The target was a RidA family protein from Halobacteria: MRQIETSEVAPSSAPLSQAIVEGDLVFASGQIPREPDGTIITGDIKEQTAQVMENLSSILEESGSSLDNVIKSTVFLTDTEHFDGFNDMYAKYMNEPYPARSAFIVASLARTEIDVEVEVIAKIDE

The starting nanobody, numbered sequentially like the target, was: QVQLQESGGGLVQAGGSLRLSCAASGNIRNINYMGWYRQAPGKEREFVAAIVKRGVAWYADSVKGRFTISRDNAKNTVYLQMNSLKPEDTAVYYCASGFKTYWGQGTQVTVSS

The predicted pose of the binder on its target:
């Protein structure tokens, strides 16, 4: 089990790793729309999603993987109105064939000012 | 502290082209988001285009196919190539970074018919 950490993603004070590598799999912690300096993005869903996907990309690249190697995405949104904007932005980062995906509407995320969180499982190509 | 400086605005005939630039300076460490917004007289500031460090870009519907945003990460500069300009594109164009935390002073674009 190998811990992943990159300065391209803001550090967390919570008891979590940015990602864990076990074998050829990367388990990335759920990313929120937080810039590397810790600033929270409270703009529209496309802006928030862009930052989330950039964070995931940085973590996966540090892990020896990439967004092209994601096999499962789990998506948390705070309102159904965000789904179309989220999908539009998400699709700009992902390529076919798309990963398996679950998407949920939740009452709240850990930060009340954000509307999206995404976690992924990715594969490291040998 | 981040400073943003726009340039490239001016007067152009309808159907013409302009290229705007926005150079970032100061404490520009991990600037990811850079975007363009515009404000026409008597209207609210509206989104035009944005690009992130990896080059993913998106546009307002009103400018898709006519405007192209790009960036040079080595220079911390973002560009807006504006083609097929229309009188309704007339506005002050603002560069923003840090998802609208930092703003430039704006550059005037005027499209005459």
């Amino acid at each position: 089990m190998r811990q992943i950490e990159t300065s391209e993603v803001a550090p967390s004070s919570a008891p979590l790793s940015q990602a864990i590598v076990e074998g050829d799999l990367v388990f990335a912690s759920g990313q929120i729309p937080r810039e590397p300096d810790g600033t929270i993005i409270t703009g529209d869903i496309k802006e928030q999603t862009a930052q989330v996907m950039e964070n995931l990309s940085s973590i996966l690249e540090e892990s020896g993987s990439s967004l092209d190697n994601v096999i499962k995405s789990t998506v948390f949104l705070t309102d159904t109105e965000h789904f179309d904007g989220f999908n539009d932005m998400y699709a700009k980062y992902m390529n076919e064939p798309y990963p398996a995906r679950s998407a949920f509407i939740v009452a709240s995320l850990a930060r009340t000012e954000i509307d999206v969180e995404v976690e992924v499982i990715a594969k490291i190509d040998e | 502290q981040v400073q943003l400086q726009e340039s490239g605005g001016g007067l152009v005939q309808a159907g013409g082209s302009l290229r705007l630039s926005c150079a970032a300076s100061g404490n520009i460490r991990n600037i990811n988001y850079m975007g363009w917004y515009r404000q026409a007289p008597g209207k609210e500031r509206e989104f035009v285009a944005a690009i992130v460090k990896r080059g993913v870009a998106w546009y307002a519907d009103s400018v898709k196919g006519r405007f192209t945003i790009s960036r040079d990460n080595a220079k911390n500069t973002v560009y807006l190539q504006m083609n097929s300009l229309k009188p309704e594109d007339t506005a002050v164009y603002y560069c923003a970074s840090g998802f609208k935390t930092y703003w430039g002073q704006g550059t005037q674009v005027t499209v005459s018919s």

All structures and effects described here came from computation, and none was measured by experiment.

The first step changed binder alanine 57 to proline in CDR2, where the alanine only grazed target Lys92. The predicted effect on binding was unfavorable. The variant could not be placed on the target with confidence. Since alanine had little contact to lose, proline may have acted through the backbone, restricting its shape and removing an amide hydrogen.

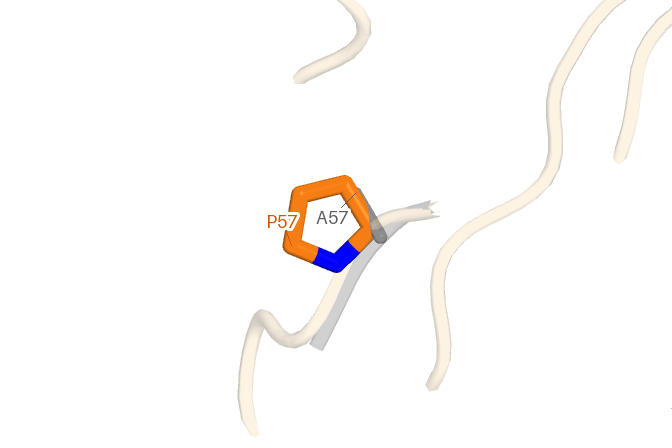
Alanine 57 to proline, laid onto the earlier pose, with the old side chain gray and the new one orange; target residues, blue in close-ups, lie too far away to be drawn. Each close-up shows one of several predicted models, with close polar atoms joined by dashes; a bond that most other predictions lack is treated as absent in the text.

The next step combined arginine 54 to tyrosine in CDR2 with phenylalanine 99 to isoleucine in CDR3. The arginine formed salt bridges with target Glu54 and Glu61 and hydrogen bonds with Ser57 and Ser58, while the phenylalanine lay against target Glu35, Ile41, Glu47 and Gln51. The variant's engagement with the target was predicted to fade. No reliable pose emerged. Losing a positive charge beside an acidic helix was a plausible cause, although the two changes could not be separated.

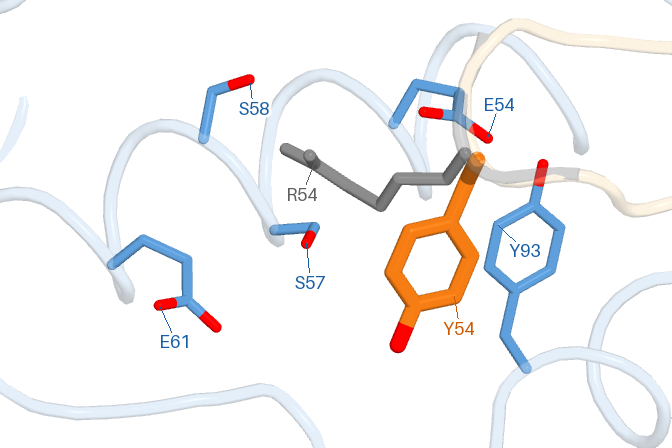
Arginine 54 to tyrosine, with target Glu54, Ser57, Ser58, Glu61 and Tyr93.

Arginine 54 to phenylalanine was then tried alone, replacing the same salt bridges and hydrogen bonds. The expected effect on affinity was detrimental. Again the model gave no dependable placement. An uncharged ring presumably could not stand in for a guanidinium group that served several polar partners, and the starting sequence remained the working design.

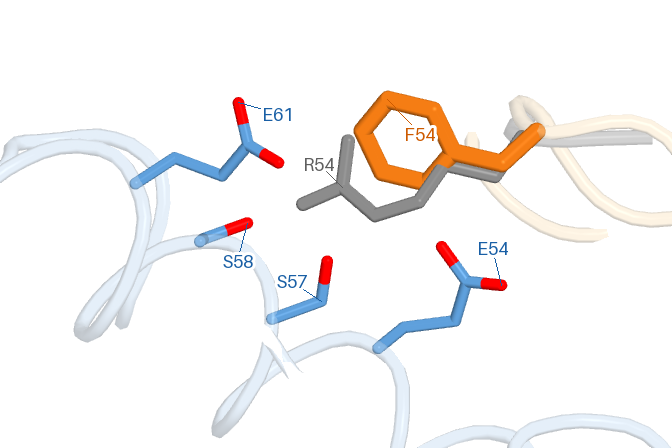
Arginine 54 to phenylalanine, with target Glu54, Ser57, Ser58 and Glu61.

Phenylalanine 99 to tyrosine added a hydroxyl to the binder ring that rested on target Glu35, Ile41, Glu47 and Gln51. The change was predicted to be a large improvement and entered the working design. Tyrosine kept those contacts and formed a hydrogen bond with target Gln51, while binder Tyr33 settled against target Glu47. The gain probably came from adding a polar partner without giving up aromatic packing.

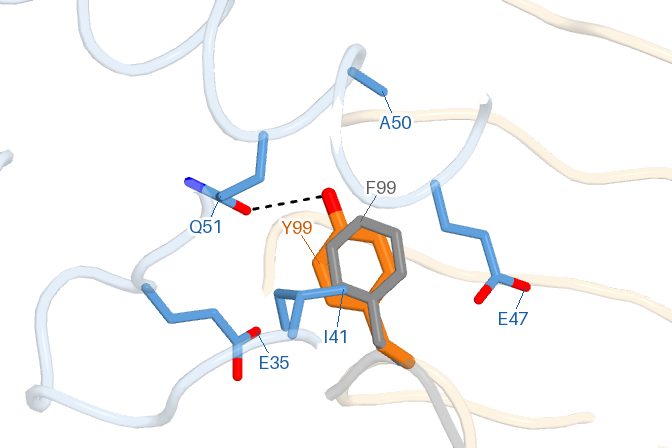
Phenylalanine 99 to tyrosine, with target Glu35, Ile41, Glu47, Ala50 and Gln51.

Valine 52 to methionine altered a CDR2 residue that touched target Glu54. Placed in the working design, it seemed favorable to predicted binding and was kept. Methionine reached target Ala50 and Gln51 as well as Glu54, suggesting that a longer, flexible chain followed the helix surface better. Binder Asn32 also gained packing against target Pro36 and Gln51, although binder Tyr33 and Tyr37 lost contacts with target Glu47.

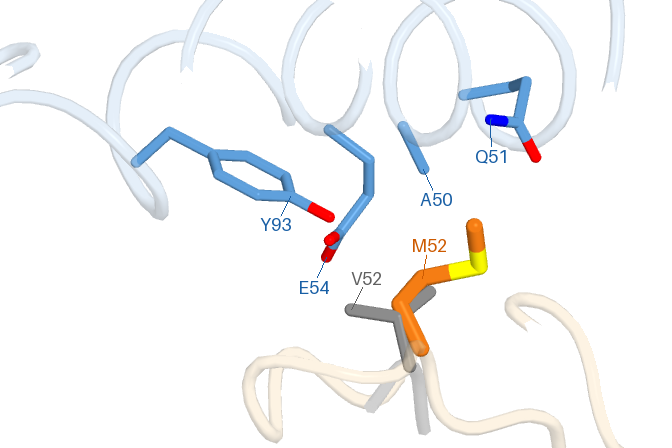
Valine 52 to methionine, with target Ala50, Gln51, Glu54 and Tyr93.

Asparagine 30 to isoleucine, in CDR1, came together with tyrosine 99 to isoleucine. The asparagine hydrogen-bonded to the backbone of target Ser7 and touched Glu8 and Pro36. The tyrosine now lay along target Ile41, Thr42, Gly43 and Glu47, hydrogen-bonding to the last two. The pair had essentially no computed effect on binding and was not kept. Both isoleucines retained some packing but lost the hydrogen bonds. Renewed contacts from binder Tyr33 and Tyr37 to target Glu47 may have compensated.

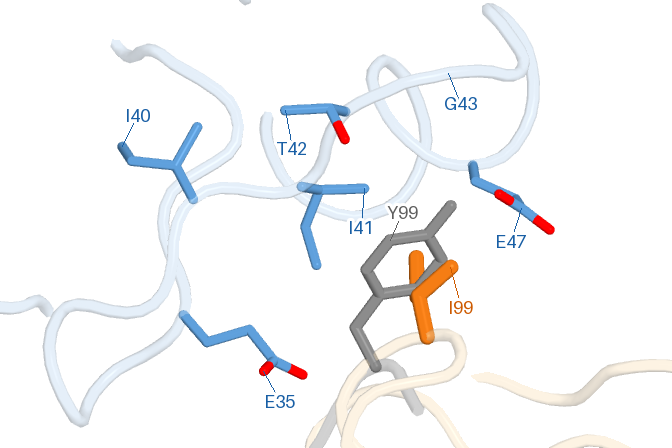
Tyrosine 99 to isoleucine, with target Glu35, Ile40, Ile41, Thr42, Gly43 and Glu47.

Isoleucine 31 to serine changed a CDR1 residue with no lasting target contact. The variant's modelled engagement remained about steady, and the working design stood. Serine only brushed target Glu35, so this side chain probably contributed little, even though neighboring binder Asn32 gained a backbone hydrogen bond to that glutamate.

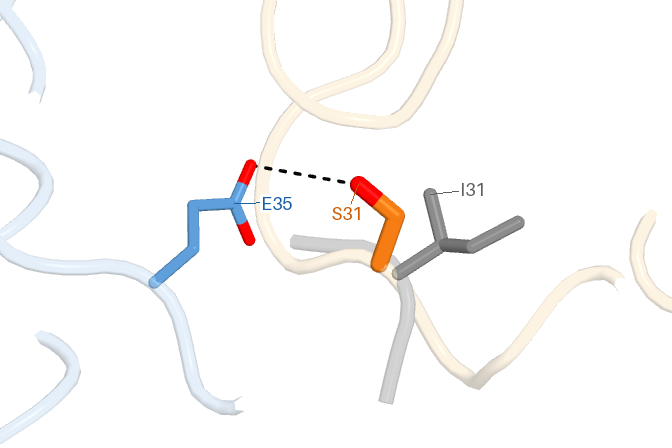
Isoleucine 31 to serine, with target Glu35.

Methionine 52 to histidine replaced the binder side chain lying across target Ala50, Gln51 and Glu54. The expected effect on affinity was strongly detrimental. Histidine touched the same residues, but binder Arg54 lost a backbone hydrogen bond to target Glu54. The contacts hardly explained so large a loss; a rigid, polar ring may have fitted poorly where methionine could bend.

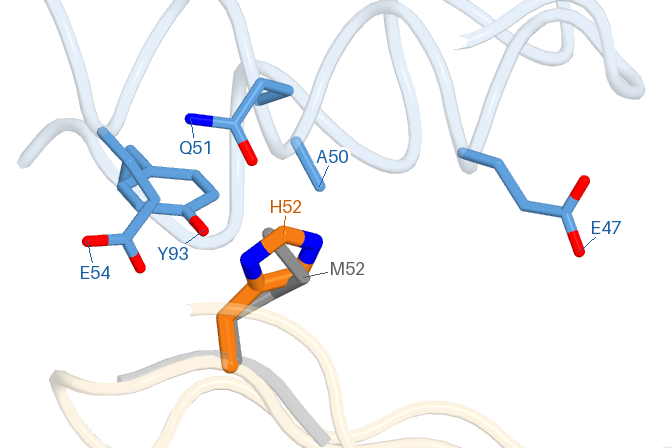
Methionine 52 to histidine, with target Glu47, Ala50, Gln51, Glu54 and Tyr93.

Alanine 57 to valine returned to the binder position at the edge of target Lys92. By prediction it was a wash, and alanine stayed. Valine likewise made only glancing contact with the lysine. Its tolerance supported the idea that proline's penalty had arisen in the backbone.

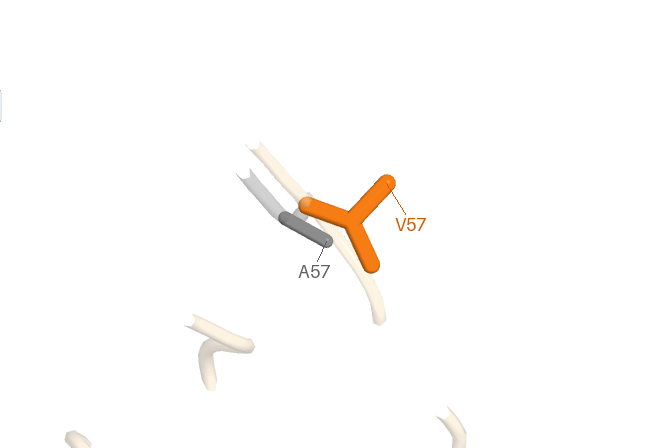
Alanine 57 to valine, with no target residue near enough to be drawn.

The following step paired tyrosine 33 to methionine in CDR1 with threonine 101 to arginine in CDR3. The tyrosine scarcely reached target Glu35 and Glu47, and the threonine just skimmed target Thr39. Together the changes appeared favorable to modelled binding, and both were carried forward. Methionine packed against target Glu47, arginine formed a salt bridge with target Glu35, and binder Tyr99 regained its hydrogen bond to target Gln51. Either change could have helped by turning a marginal contact into a firm one.

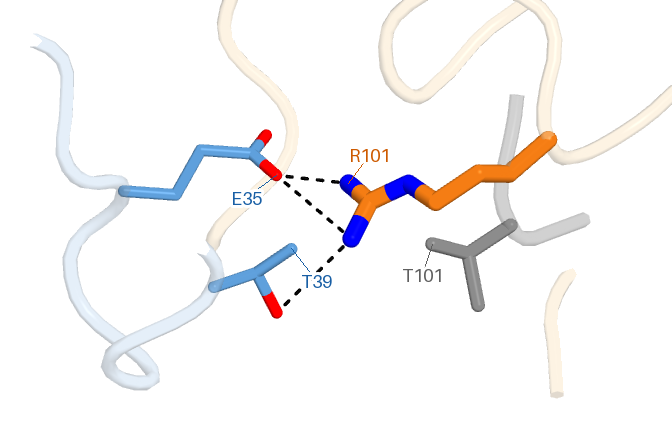
Threonine 101 to arginine, with target Glu35 and Thr39.

Methionine 52 to tyrosine came next, at a point when the methionine rested on target Ala50 and Glu54. The predicted effect on binding was highly unfavorable. Tyrosine kept both contacts, but binder Met33 and Lys100 lost their hold on target Glu47, and binder Trp58 left target Ala50. As with histidine, a ring at this position seemed to disturb its neighbors.

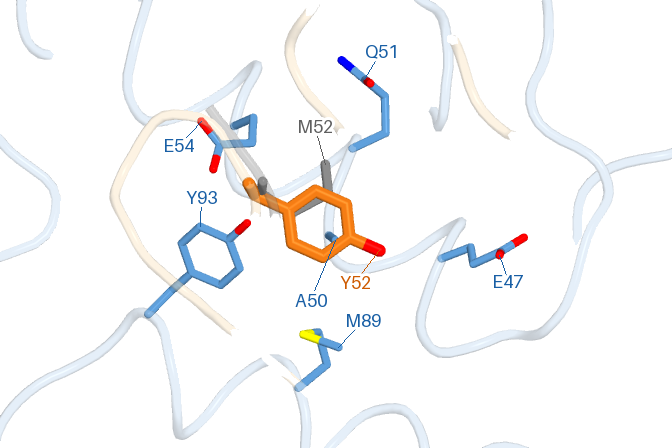
Methionine 52 to tyrosine, with target Glu47, Ala50, Gln51, Glu54, Met89 and Tyr93.

Tryptophan 58 to isoleucine exchanged a CDR2 ring that covered target Ala50 and Met89. Engagement with the target was expected to hold roughly steady, and tryptophan was retained. Isoleucine met target Lys46, Glu47 and Met89, with mixed gains and losses elsewhere. This patch apparently accepted more than one hydrophobic shape.

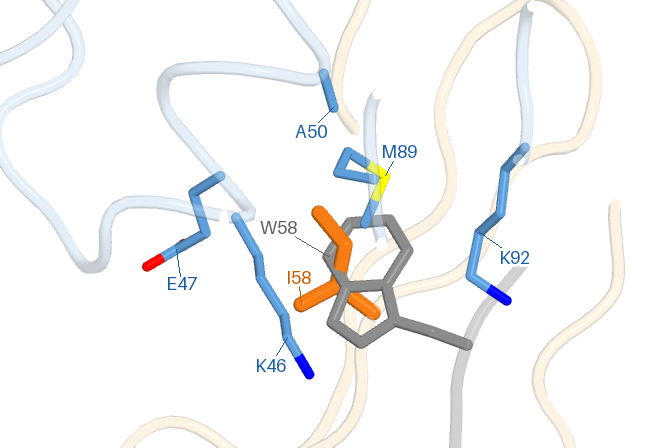
Tryptophan 58 to isoleucine, with target Lys46, Glu47, Ala50, Met89 and Lys92.

Asparagine 32 to leucine was combined with arginine 101 to tryptophan. The asparagine, in CDR1, hydrogen-bonded to target Gln51, and the arginine paired with target Glu35. The computed effect on affinity was severely detrimental. Leucine only grazed target Pro36, Gln51 and Glu54, and tryptophan found no stable partner. Hydrophobic groups probably suited these polar sites poorly, though the share of each change was unknown.

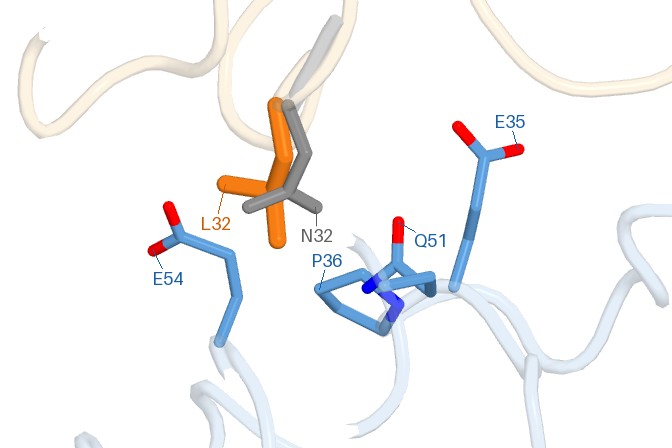
Asparagine 32 to leucine, with target Glu35, Pro36, Gln51 and Glu54.

Arginine 101 to tyrosine changed only the binder residue that formed that salt bridge with target Glu35. It was predicted to be a setback. Tyrosine made no consistent contact, and binder Tyr99 lost packing against target Glu35 and Glu47. This single change suggested that the arginine mattered in its own right, most likely through its charge and reach.

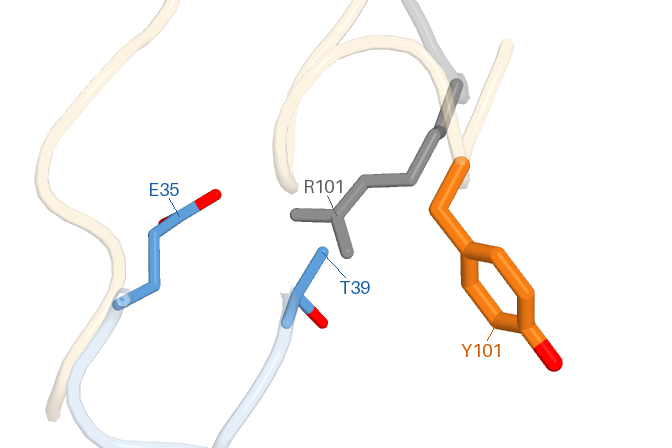
Arginine 101 to tyrosine, with target Glu35 and Thr39.

Methionine 33 to phenylalanine was made alongside glycine 98 to asparagine. The methionine lay against target Glu47, whereas the glycine, in CDR3, had no regular partner. In the working design the pair seemed favorable to predicted binding, and both were adopted. Phenylalanine kept the contact with target Glu47, and asparagine hydrogen-bonded to target Glu35. Binder Arg101 added a salt bridge to target Asp37, while binder Lys100 lost its own to target Glu47. Fuller pairing with the acidic loop may have explained the gain, but neither change was tested alone.

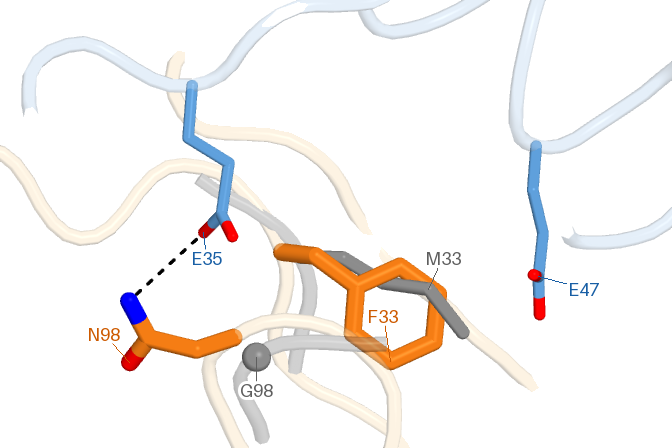
Methionine 33 to phenylalanine and glycine 98 to asparagine, with target Glu35 and Glu47.

Another step joined asparagine 98 to glycine with tyrosine 99 to tryptophan. The asparagine hydrogen-bonded to target Glu35; the tyrosine touched target Glu35, Ile41, Glu47 and Gln51 and hydrogen-bonded to the glutamine. The variant's engagement was predicted to weaken. Tryptophan reproduced the tyrosine's contacts, but glycine lost the bond to target Glu35, and binder Phe33 and Trp58 came away from target Glu47. The missing amide, the bulkier ring or both could have been responsible.

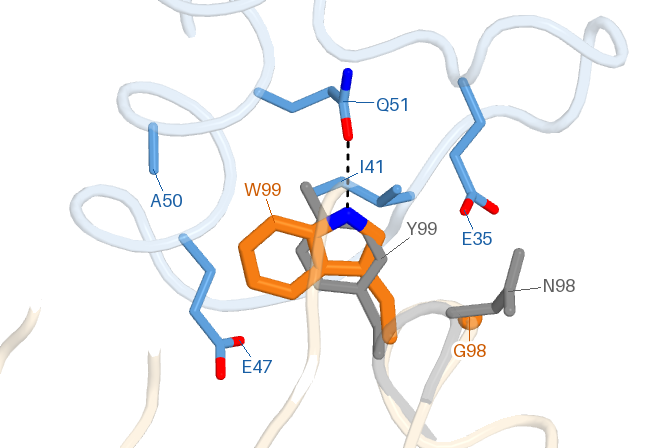
Tyrosine 99 to tryptophan and asparagine 98 to glycine, with target Glu35, Ile41, Glu47, Ala50 and Gln51.

The best design carried Phe33, Met52, Asn98, Tyr99 and Arg101, and was predicted to bind far better than the starting nanobody, with a confidently modelled interface: QVQLQESGGGLVQAGGSLRLSCAASGNIRNINFMGWYRQAPGKEREFVAAIMKRGVAWYADSVKGRFTISRDNAKNTVYLQMNSLKPEDTAVYYCASNYKRYWGQGTQVTVSS

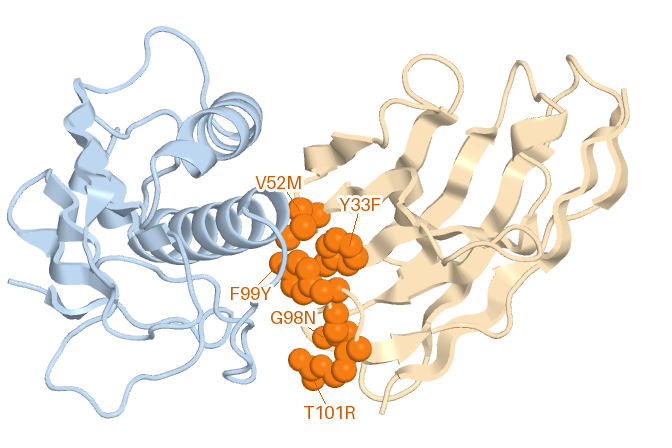
The final complex, with the target pale blue, the binder pale orange and the side chains that differ from the start as orange spheres.

Taken together, the predictions favored a binder that met this acidic surface with positive charges and hydrogen bond donors. Binder Arg54 engaged target Glu8, Glu54 and Glu61, and binder Lys53 also paired with target Glu8. Binder Arg101 faced target Glu35 and Asp37, with binder Asn98 bonding to the same glutamate, although the asparagine's benefit appeared only together with Phe33.

For packing, the predictions favored flexible methionine at binder position 52, against target Ala50 and Glu54, and tyrosine over phenylalanine at 99, where a ring could both pack and hydrogen-bond. Binder Phe33 and Trp58 covered the area around target Glu47, with isoleucine an acceptable substitute for the tryptophan. The changes tried at binder positions 31 and 57 offered no gain. The models disfavored rings at binder position 52, proline at 57, aromatic replacements for Arg54 or Arg101, and the joint exchange of Asn32 and Arg101 for hydrophobic side chains.